Mutations in a nanobody directed at a RusA endodeoxyribonuclease

The target was a RusA family crossover junction endodeoxyribonuclease from Bacillota.

Target sequence: MIKMVLDIPPSVNHCYVNIAGQRKGRKLTEAAKNWKLLAGYEANQAKRKQGWIYPDKDEKIVLLLWAFWPDRRPRDMNNCHKLLPDALENVLFENDKNVLVRDMDFSFDAKRPRLEIVVARKDEVDVNETQY

Starting nanobody, numbered sequentially along the chain: DVQLVESGGGLVQPGGSLRLSCAASGFTSGLYVMGWFRQAPGKEREFIGGIFLIGDVPYYAVSVKGRFTISRDNSKNTLYLQMNSLRPEDTAVYYCAAADGIPLTSSEEFAYWGQGTLVTVSS

The predicted pose of the binder on its target:
């Protein structure tokens, strides 16, 4: 397992734009692209320093997330659930469909807003699945 | 400030089982993880496993996975280490530790330490 720290990703309204006319669906904004590039860089550094063993293609990966928001405005972690696994694909694992994202907690830190992330194989952690 | 007190160490035969306890007191609401380390004579401290306190999510070192189990009693601020199928190489002083940040496995990431409890696995 490894740990990394990332900046808070752009909000949903600042991650995707619709392009009328020539394209179907949505396109990432420059802010979201830049965030993903930095996330991929940080993941690669953590991989090298902490000895990440690349999982087999059918192994499940768990992302444990703690958010530290810059202020008390209402926020949710939905941007993290889409953008983060996408940024880590082909750096820490091949296939983001086997990624389980778990929001652990959130708090507030105006000086250091951030995500703290633990990346683990599912067999390295016992995630409780009895509450549904 | 946090105080950690281990108990339950002793002499056990190979193949036996032992359960260690760690009682936490003081300002425990700021903790993210409680965990277990061990130190054999002449060796550095080795991470055994921990538990993320929010959600009660245990995690383990590869060396003890399947033999050792970490659990917690939320009502008593007590951490447990259940050790099964004990081997002579499990002989060590076992330490309870706690972190006020989000650690992984490095002893430097744990701010609070108990005094340790000796486990001896011998015929």
């Amino acid at each position: 397992m490894i740990k990394m720290v990332l900046d808070i990703p752009p909000s949903v309204n600042h991650c995707y734009v619709n392009i009328a006319g020539q394209r179907k669906g949505r396109k990432l904004t420059e802010a979201a692209k830049n965030w993903k590039l930095l996330a991929g860089y940080e993941a690669n550094q953590a991989k090298r320093k902490q000895g990440w063993i690349y999982p087999d293609k059918d192994e499940k990966i768990v992302l444990l997330l703690w958010a530290f928001w810059p202020d008390r405005r209402p926020r949710d972690m939905n941007n993290c659930h889409k953008l983060l696994p996408d940024a880590l694909e082909n750096v820490l694992f091949e296939n983001d469909k086997n990624v389980l994202v778990r929001d652990m907690d959130f708090s507030f830190d105006a000086k250091r807003p951030r995500l703290e992330i633990v990346v683990a194989r599912k067999d390295e952690v016992d995630v409780n699945e009895t509450q549904y | 400030d946090v105080q950690l007190v281990e108990s339950g160490g002793g002499l056990v035969q190979p193949g036996g089982s032992l359960r260690l306890s760690c009682a936490a007191s003081g300002f425990t609401s700021g903790l993210y993880v409680m965990g277990w380390f061990r130190q054999a004579p002449g060796k550095e401290r080795e991470f055994i496993g921990g538990i993320f306190l929010i959600g009660d999510v245990p995690y383990y070192a590869v060396s003890v996975k399947g033999r050792f189990t970490i659990s917690r009693d939320n009502s008593k601020n007590t951490l447990y280490l259940q050790m099964n199928s004990l081997r002579p190489e499990d002989t060590a002083v076992y330490y309870c530790a706690a972190a006020d940040g989000i650690p992984l496995t490095s002893s430097e990431e744990f701010a609070y330490w108990g005094q340790g409890t000796l486990v001896t696995v011998s015929s």

None of these binders was made or assayed, and all structures and outcomes were computed.

Step 1. The reading on G55→R, in CDR2, was a predicted gain in affinity over the starting design. Glycine had only grazed target R102. Arginine hydrogen-bonded to the backbone of target D103 and M104 and lay against M104, which the binder's I54 now reached as well. A long side chain rich in hydrogen-bond donors probably suited this exposed stretch of backbone. The variant became the reference, the best design so far and the basis for the next mutation.

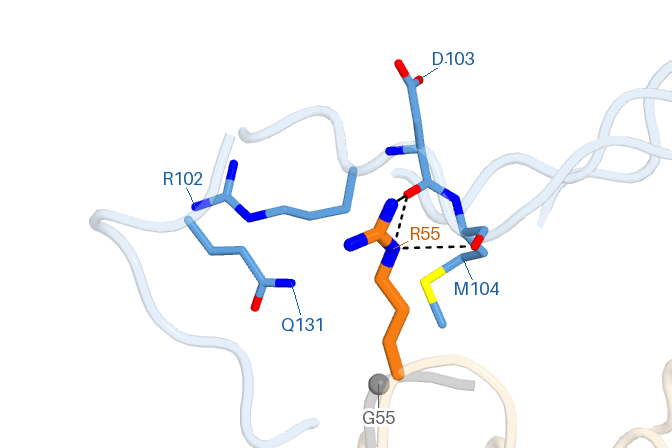
G55→R near target R102, D103 and M104, with the old side chain in gray, the new one in orange and target residues in blue. Each close-up shows one of several predicted models, with close polar atoms joined by dashes; a bond that most other predictions lack is treated as absent in the text.

Step 2. The change was P58→A in CDR2, and the modelled hold on the target was neither tighter nor looser. Alanine kept the backbone-to-backbone hydrogen bond with target D126 but lacked proline's packing against it. Nearby, binder V57 shifted from target V127 to V125, binder Y59 left V125, and binder Y60 lost a backbone hydrogen bond to target E124. This region seemed to tolerate some rearrangement. The reference kept proline.

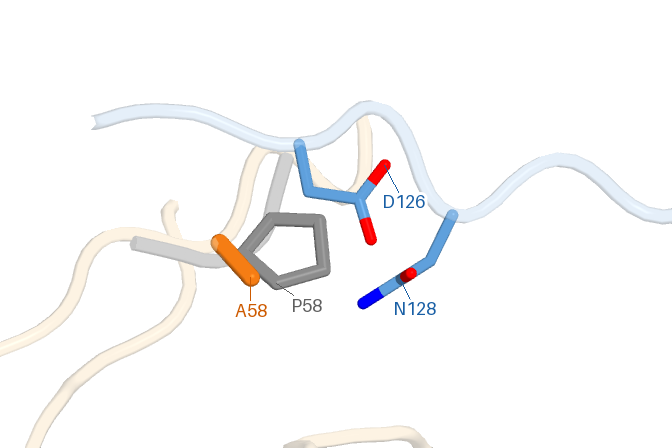
P58→A beside target D126 and N128.

Step 3. Once I102→V was in CDR3, predicted affinity was far lower. Isoleucine had rested on target W66, F68 and E116, all strand residues, while its backbone hydrogen-bonded to target K3. The valine variant could not be placed reliably on the target. Valine is only one carbon smaller, which suggested that this largely aromatic patch needed the full reach of isoleucine. The mutation was dropped.

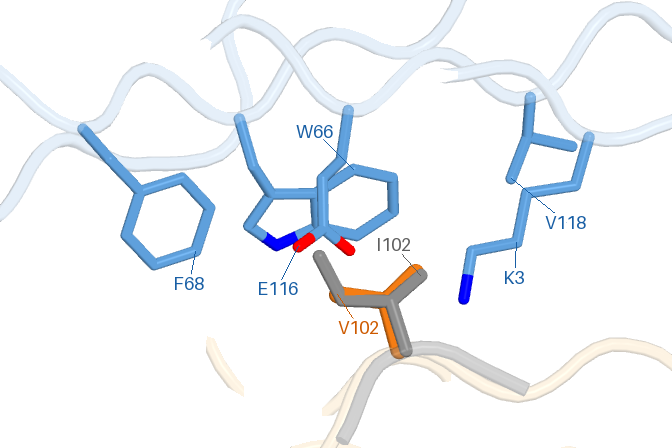
I102→V among target K3, W66, F68, E116 and V118.

Step 4. Put simply, V57→K in CDR2 was predicted to make the binder stick far less tightly. Valine had lain against M104 and V127, two nonpolar loop residues of the target. With lysine, no dependable bound arrangement emerged. Removing water from a charged group is costly, and those neighbours probably offered nothing in return. Valine stayed.

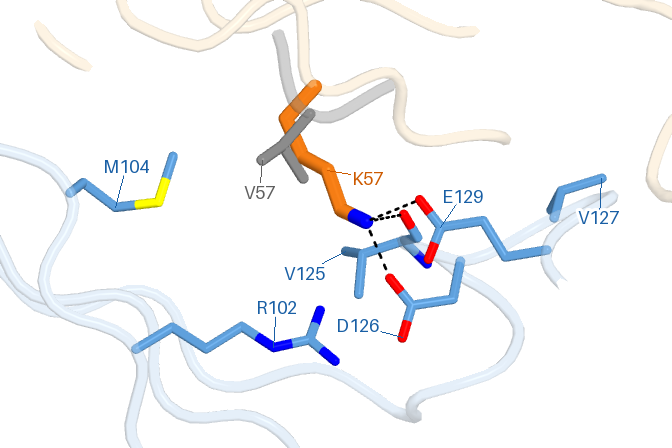
V57→K with target R102, M104, V125, D126 and V127.

Step 5. Set against the reference, E109→Y in CDR3 fell far short in predicted binding. Glutamate had formed a salt bridge with target K3, whereas the tyrosine variant had no well-defined position on the target. The mutation both removed a negative charge and introduced a bulky ring, and this step alone could not separate the two effects. It was not carried forward.

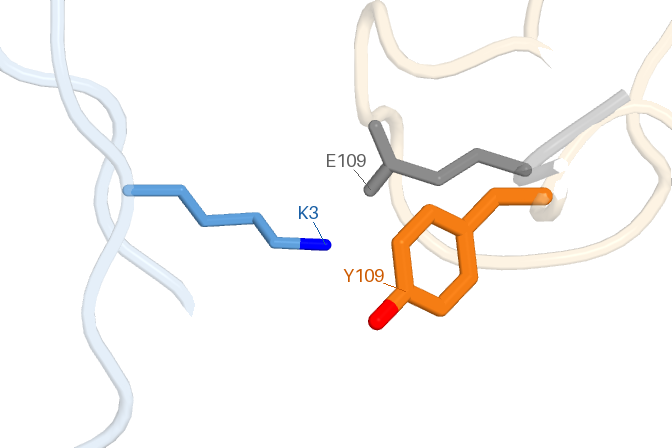
E109→Y near target K3, with the variant laid onto the reference's pose.

Step 6. For F52→Y in CDR2, the prediction read as a gain in affinity. Phenylalanine had contacted target L64, W66 and M104, and tyrosine met the same three residues. An aromatic ring thus remained on this hydrophobic patch, but the added hydroxyl showed no hydrogen bond to the target, so the contacts did not explain the gain. The new reference carried G55→R + F52→Y.

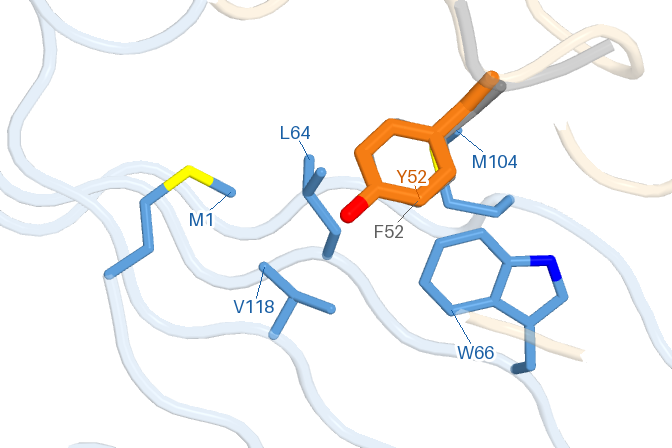
F52→Y among target M1, L64, W66, M104 and V118.

Step 7. The mutation was Y32→M in CDR1, and its computed effect was a looser hold. In the reference, tyrosine leaned on target W66. Methionine scarcely reached that residue, and binder Y52 also lost its contact with target M104. A flexible chain was probably a poor substitute for a flat ring against tryptophan. Tyrosine was retained.

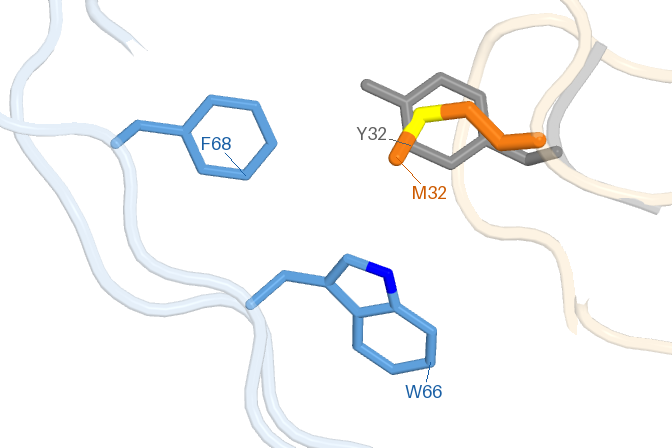
Y32→M beside target W66 and F68.

Step 8. With I54→F in CDR2, expected affinity was about unchanged. Isoleucine had touched target M104 and D105, while phenylalanine touched only D105. Binder R55 lost its hydrogen bond to the backbone of target M104, and binder Y32 gained contact with target F68. These shifts may have offset one another, leaving no advantage to the larger side chain. The reference stood.

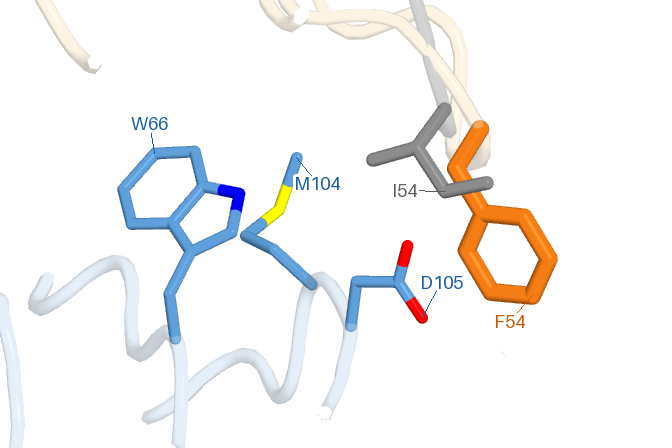
I54→F near target W66, M104 and D105.

Step 9. In plain terms, Y32→L made the modelled binder stick far less tightly. The CDR1 tyrosine had rested against target W66, but leucine found no lasting contact with the target. As with methionine, hydrophobic character alone seemed insufficient, perhaps because a shorter, branched side chain could not present the broad face of a ring. Leucine was discarded.

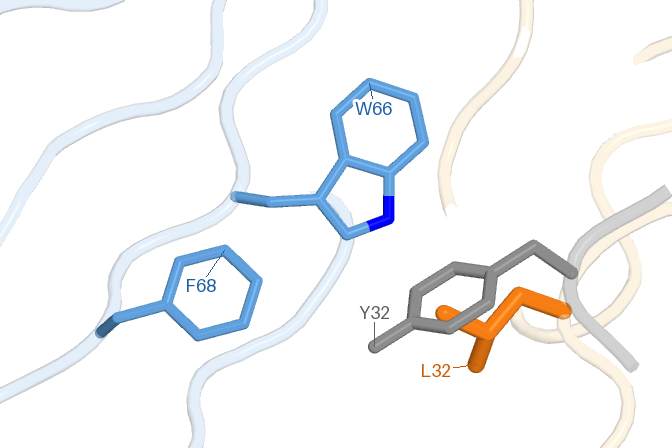
Y32→L beside target W66 and F68.

Step 10. In predicted binding, Y59→K in CDR2 underperformed the reference by a wide margin. Tyrosine had covered target M1 and V125, and the lysine variant yielded no trustworthy model of the complex. The V125 contact had been lost without penalty in step 2, so the likelier cause was removal of the ring from M1 or the arrival of a charge on a nonpolar surface. Tyrosine remained.

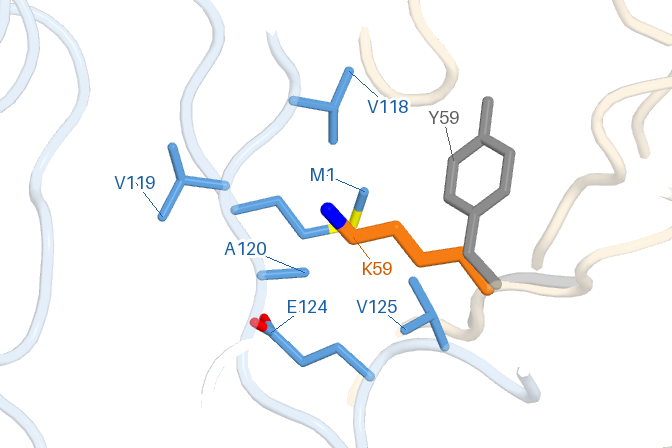
Y59→K laid onto the reference's pose, near target M1, V118, E124 and V125.

Step 11. The computed verdict on P103→E in CDR3 was a large loss in affinity. Proline had only brushed target K3, yet with glutamate the binder could not be positioned with any certainty. So slight a contact did not account for the result. Proline restricts the backbone and may have held binder I102 and L104 in place, and glutamate may also have been repelled by target E116. Proline was kept.

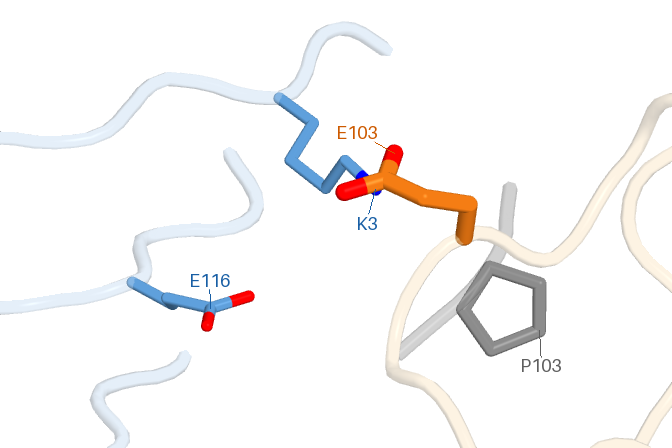
P103→E laid onto the reference's pose, near target K3 and E116.

Step 12. The change was I102→K, and the predicted hold was far looser. Where the CDR3 isoleucine had fitted against target W66, F68 and E116, lysine gave no reliable binding geometry, although it could in principle pair with E116. Taken with the valine result, this suggested a site that demanded both nonpolar character and a close fit. The reference was unchanged.

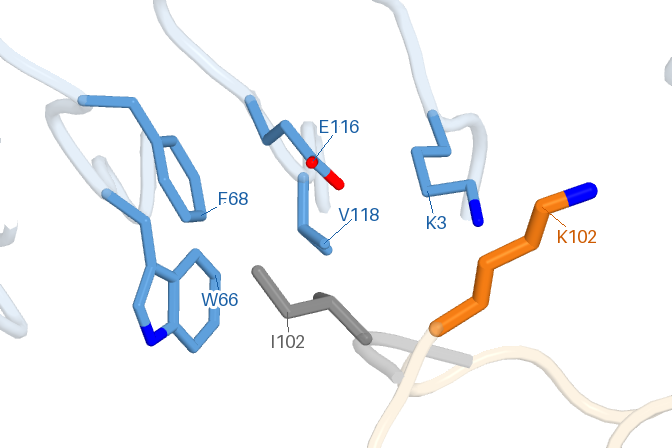
I102→K laid onto the reference's pose, among target K3, W66, F68 and E116.

Step 13. Once I54→S was in the sequence, predicted affinity was higher. The CDR2 isoleucine had simply lain against target M104 and D105. Serine kept the D105 contact and hydrogen-bonded to the backbone of M104, while binder R55 gave up its own bond there and binder Y32 gained contact with target F68. Both secondary shifts had occurred without benefit in step 8, which pointed to serine itself, a small polar group suited to backbone atoms and an aspartate. The reference became G55→R + F52→Y + I54→S.

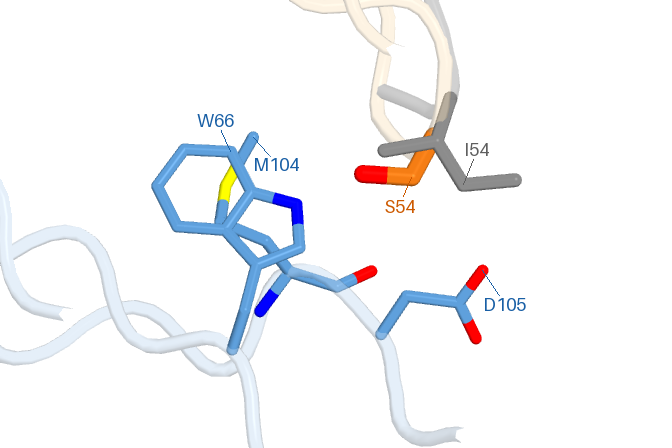
I54→S near target W66, M104 and D105.

Step 14. Simply stated, Y32→A was expected to make the binder stick less tightly. The CDR1 tyrosine now spanned target W66 and F68, and alanine held no stable contact with either. Binder Y52 also lost a contact with target M1 that it made in this reference. A methyl group was presumably too short to reach the aromatic pair, and the mutation was set aside.

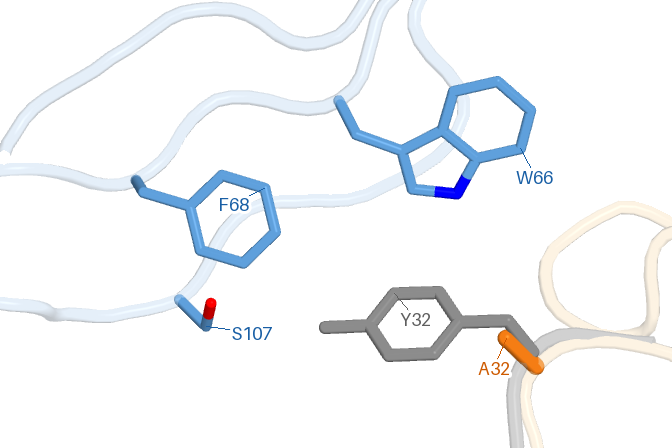
Y32→A with target W66, F68 and S107.

Step 15. Compared with the reference, E109→D in CDR3 roughly matched it in predicted binding. The shorter aspartate did not maintain the salt bridge to target K3, and binder Y32 lost contact with target F68. The bridge therefore appeared dispensable. The large penalty for tyrosine in step 5 more probably came from its bulk or from the missing negative charge. Glutamate stayed in the reference.

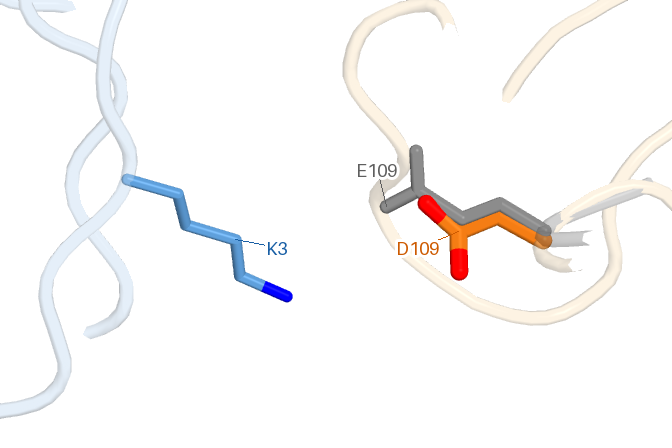
E109→D near target K3.

Step 16. The reading on Y32→L, now in a binder carrying S54, was a predicted loss in affinity. Leucine made no persistent contact where tyrosine had met target W66 and F68, and binder Y52 parted from target M104. The penalty was less severe than in step 9, a difference the contacts left unexplained. Both results were consistent with a need for the ring, which was retained.

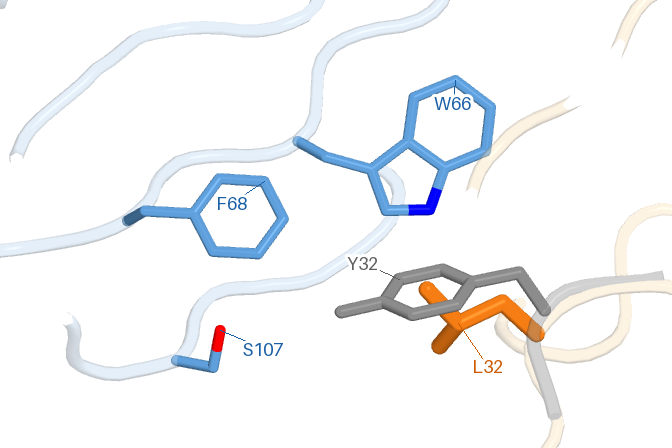
Y32→L with target W66, F68 and S107.

Step 17. The mutation was S54→L in CDR2, and the modelled hold loosened. Leucine still touched target D105 but lacked serine's hydrogen bond to the backbone of target M104, and binder Y52 lost its packing against M104. Leucine, like isoleucine and phenylalanine, has no polar side-chain group, which supported the view that a small hydrogen-bonding residue fitted better here. Serine was kept.

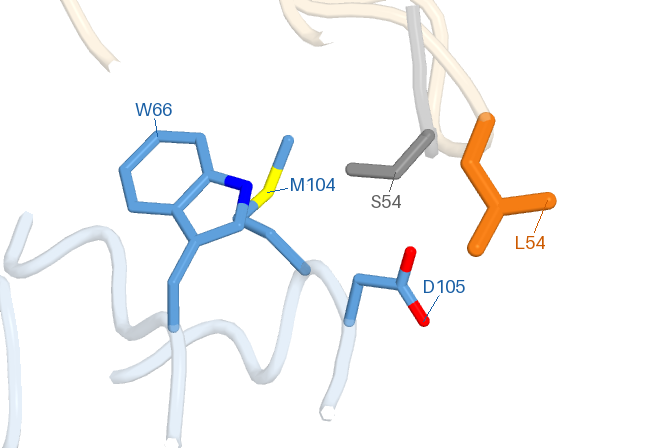
S54→L near target W66, M104 and D105.

Step 18. With P58→A placed in the current reference, computed affinity was essentially unchanged. As in step 2, alanine preserved the backbone hydrogen bond to target D126 without proline's packing, and binder V57 replaced binder Y59 against target V125. The main chain seemed to matter more than the side chain at this CDR2 position. The mutation was not adopted.

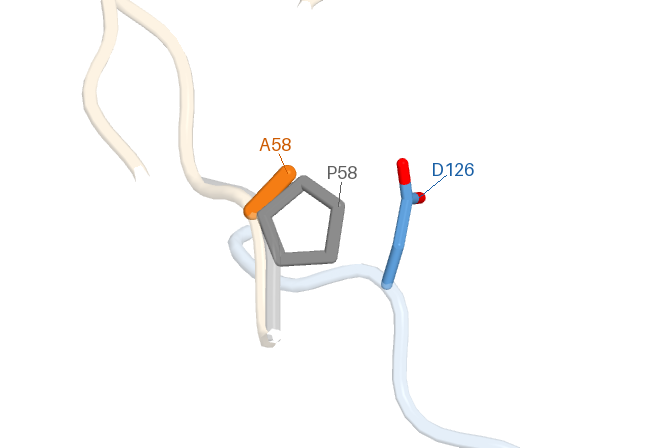
P58→A beside target D126.

The best design overall was the reference established in step 13, F52→Y + I54→S + G55→R. Its three mutations all lay in CDR2, its interface was modelled with confidence, and it was predicted to bind far better than the starting nanobody.

Final sequence: DVQLVESGGGLVQPGGSLRLSCAASGFTSGLYVMGWFRQAPGKEREFIGGIYLSRDVPYYAVSVKGRFTISRDNSKNTLYLQMNSLRPEDTAVYYCAAADGIPLTSSEEFAYWGQGTLVTVSS

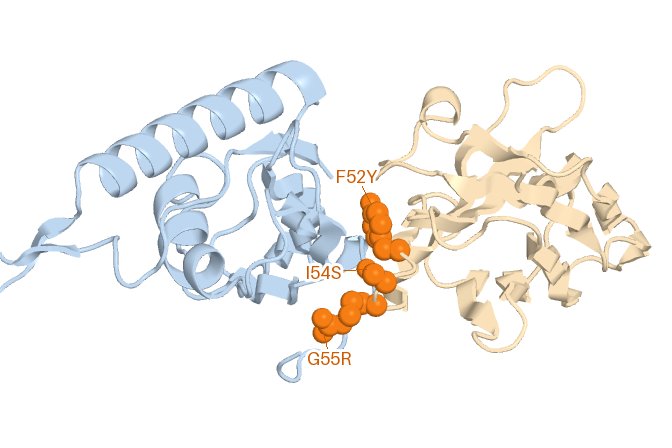
The whole final complex, with the target in pale blue, the binder in pale orange and the side chains from F52→Y + I54→S + G55→R as orange spheres.

The predictions favored a binder that covered the target's strand residues L64, W66 and F68 with closely fitting aromatic and nonpolar side chains. On the binder, this meant tyrosine over methionine, leucine or alanine at 32, tyrosine over phenylalanine at 52, and isoleucine at 102 followed by proline at 103. Binder V57 and Y59 extended the cover to nonpolar loop residues of the target. Binder L104, against target M1, I2, K3 and V118, and framework K65, bonded to the backbone of target D123, also belonged to the interface but were never varied.

Along target D103 to D105, the predictions favored side chains able to hydrogen-bond to the backbone, namely a small serine at binder position 54 and a long arginine at 55. Binder position 58 accepted proline or alanine, and 109 accepted either acidic residue. The changes to avoid were lysine at 57, 59 or 102, shortening I102, replacing P103 with glutamate, removing the ring at 32, returning a bulky aliphatic residue to 54, and placing tyrosine at 109.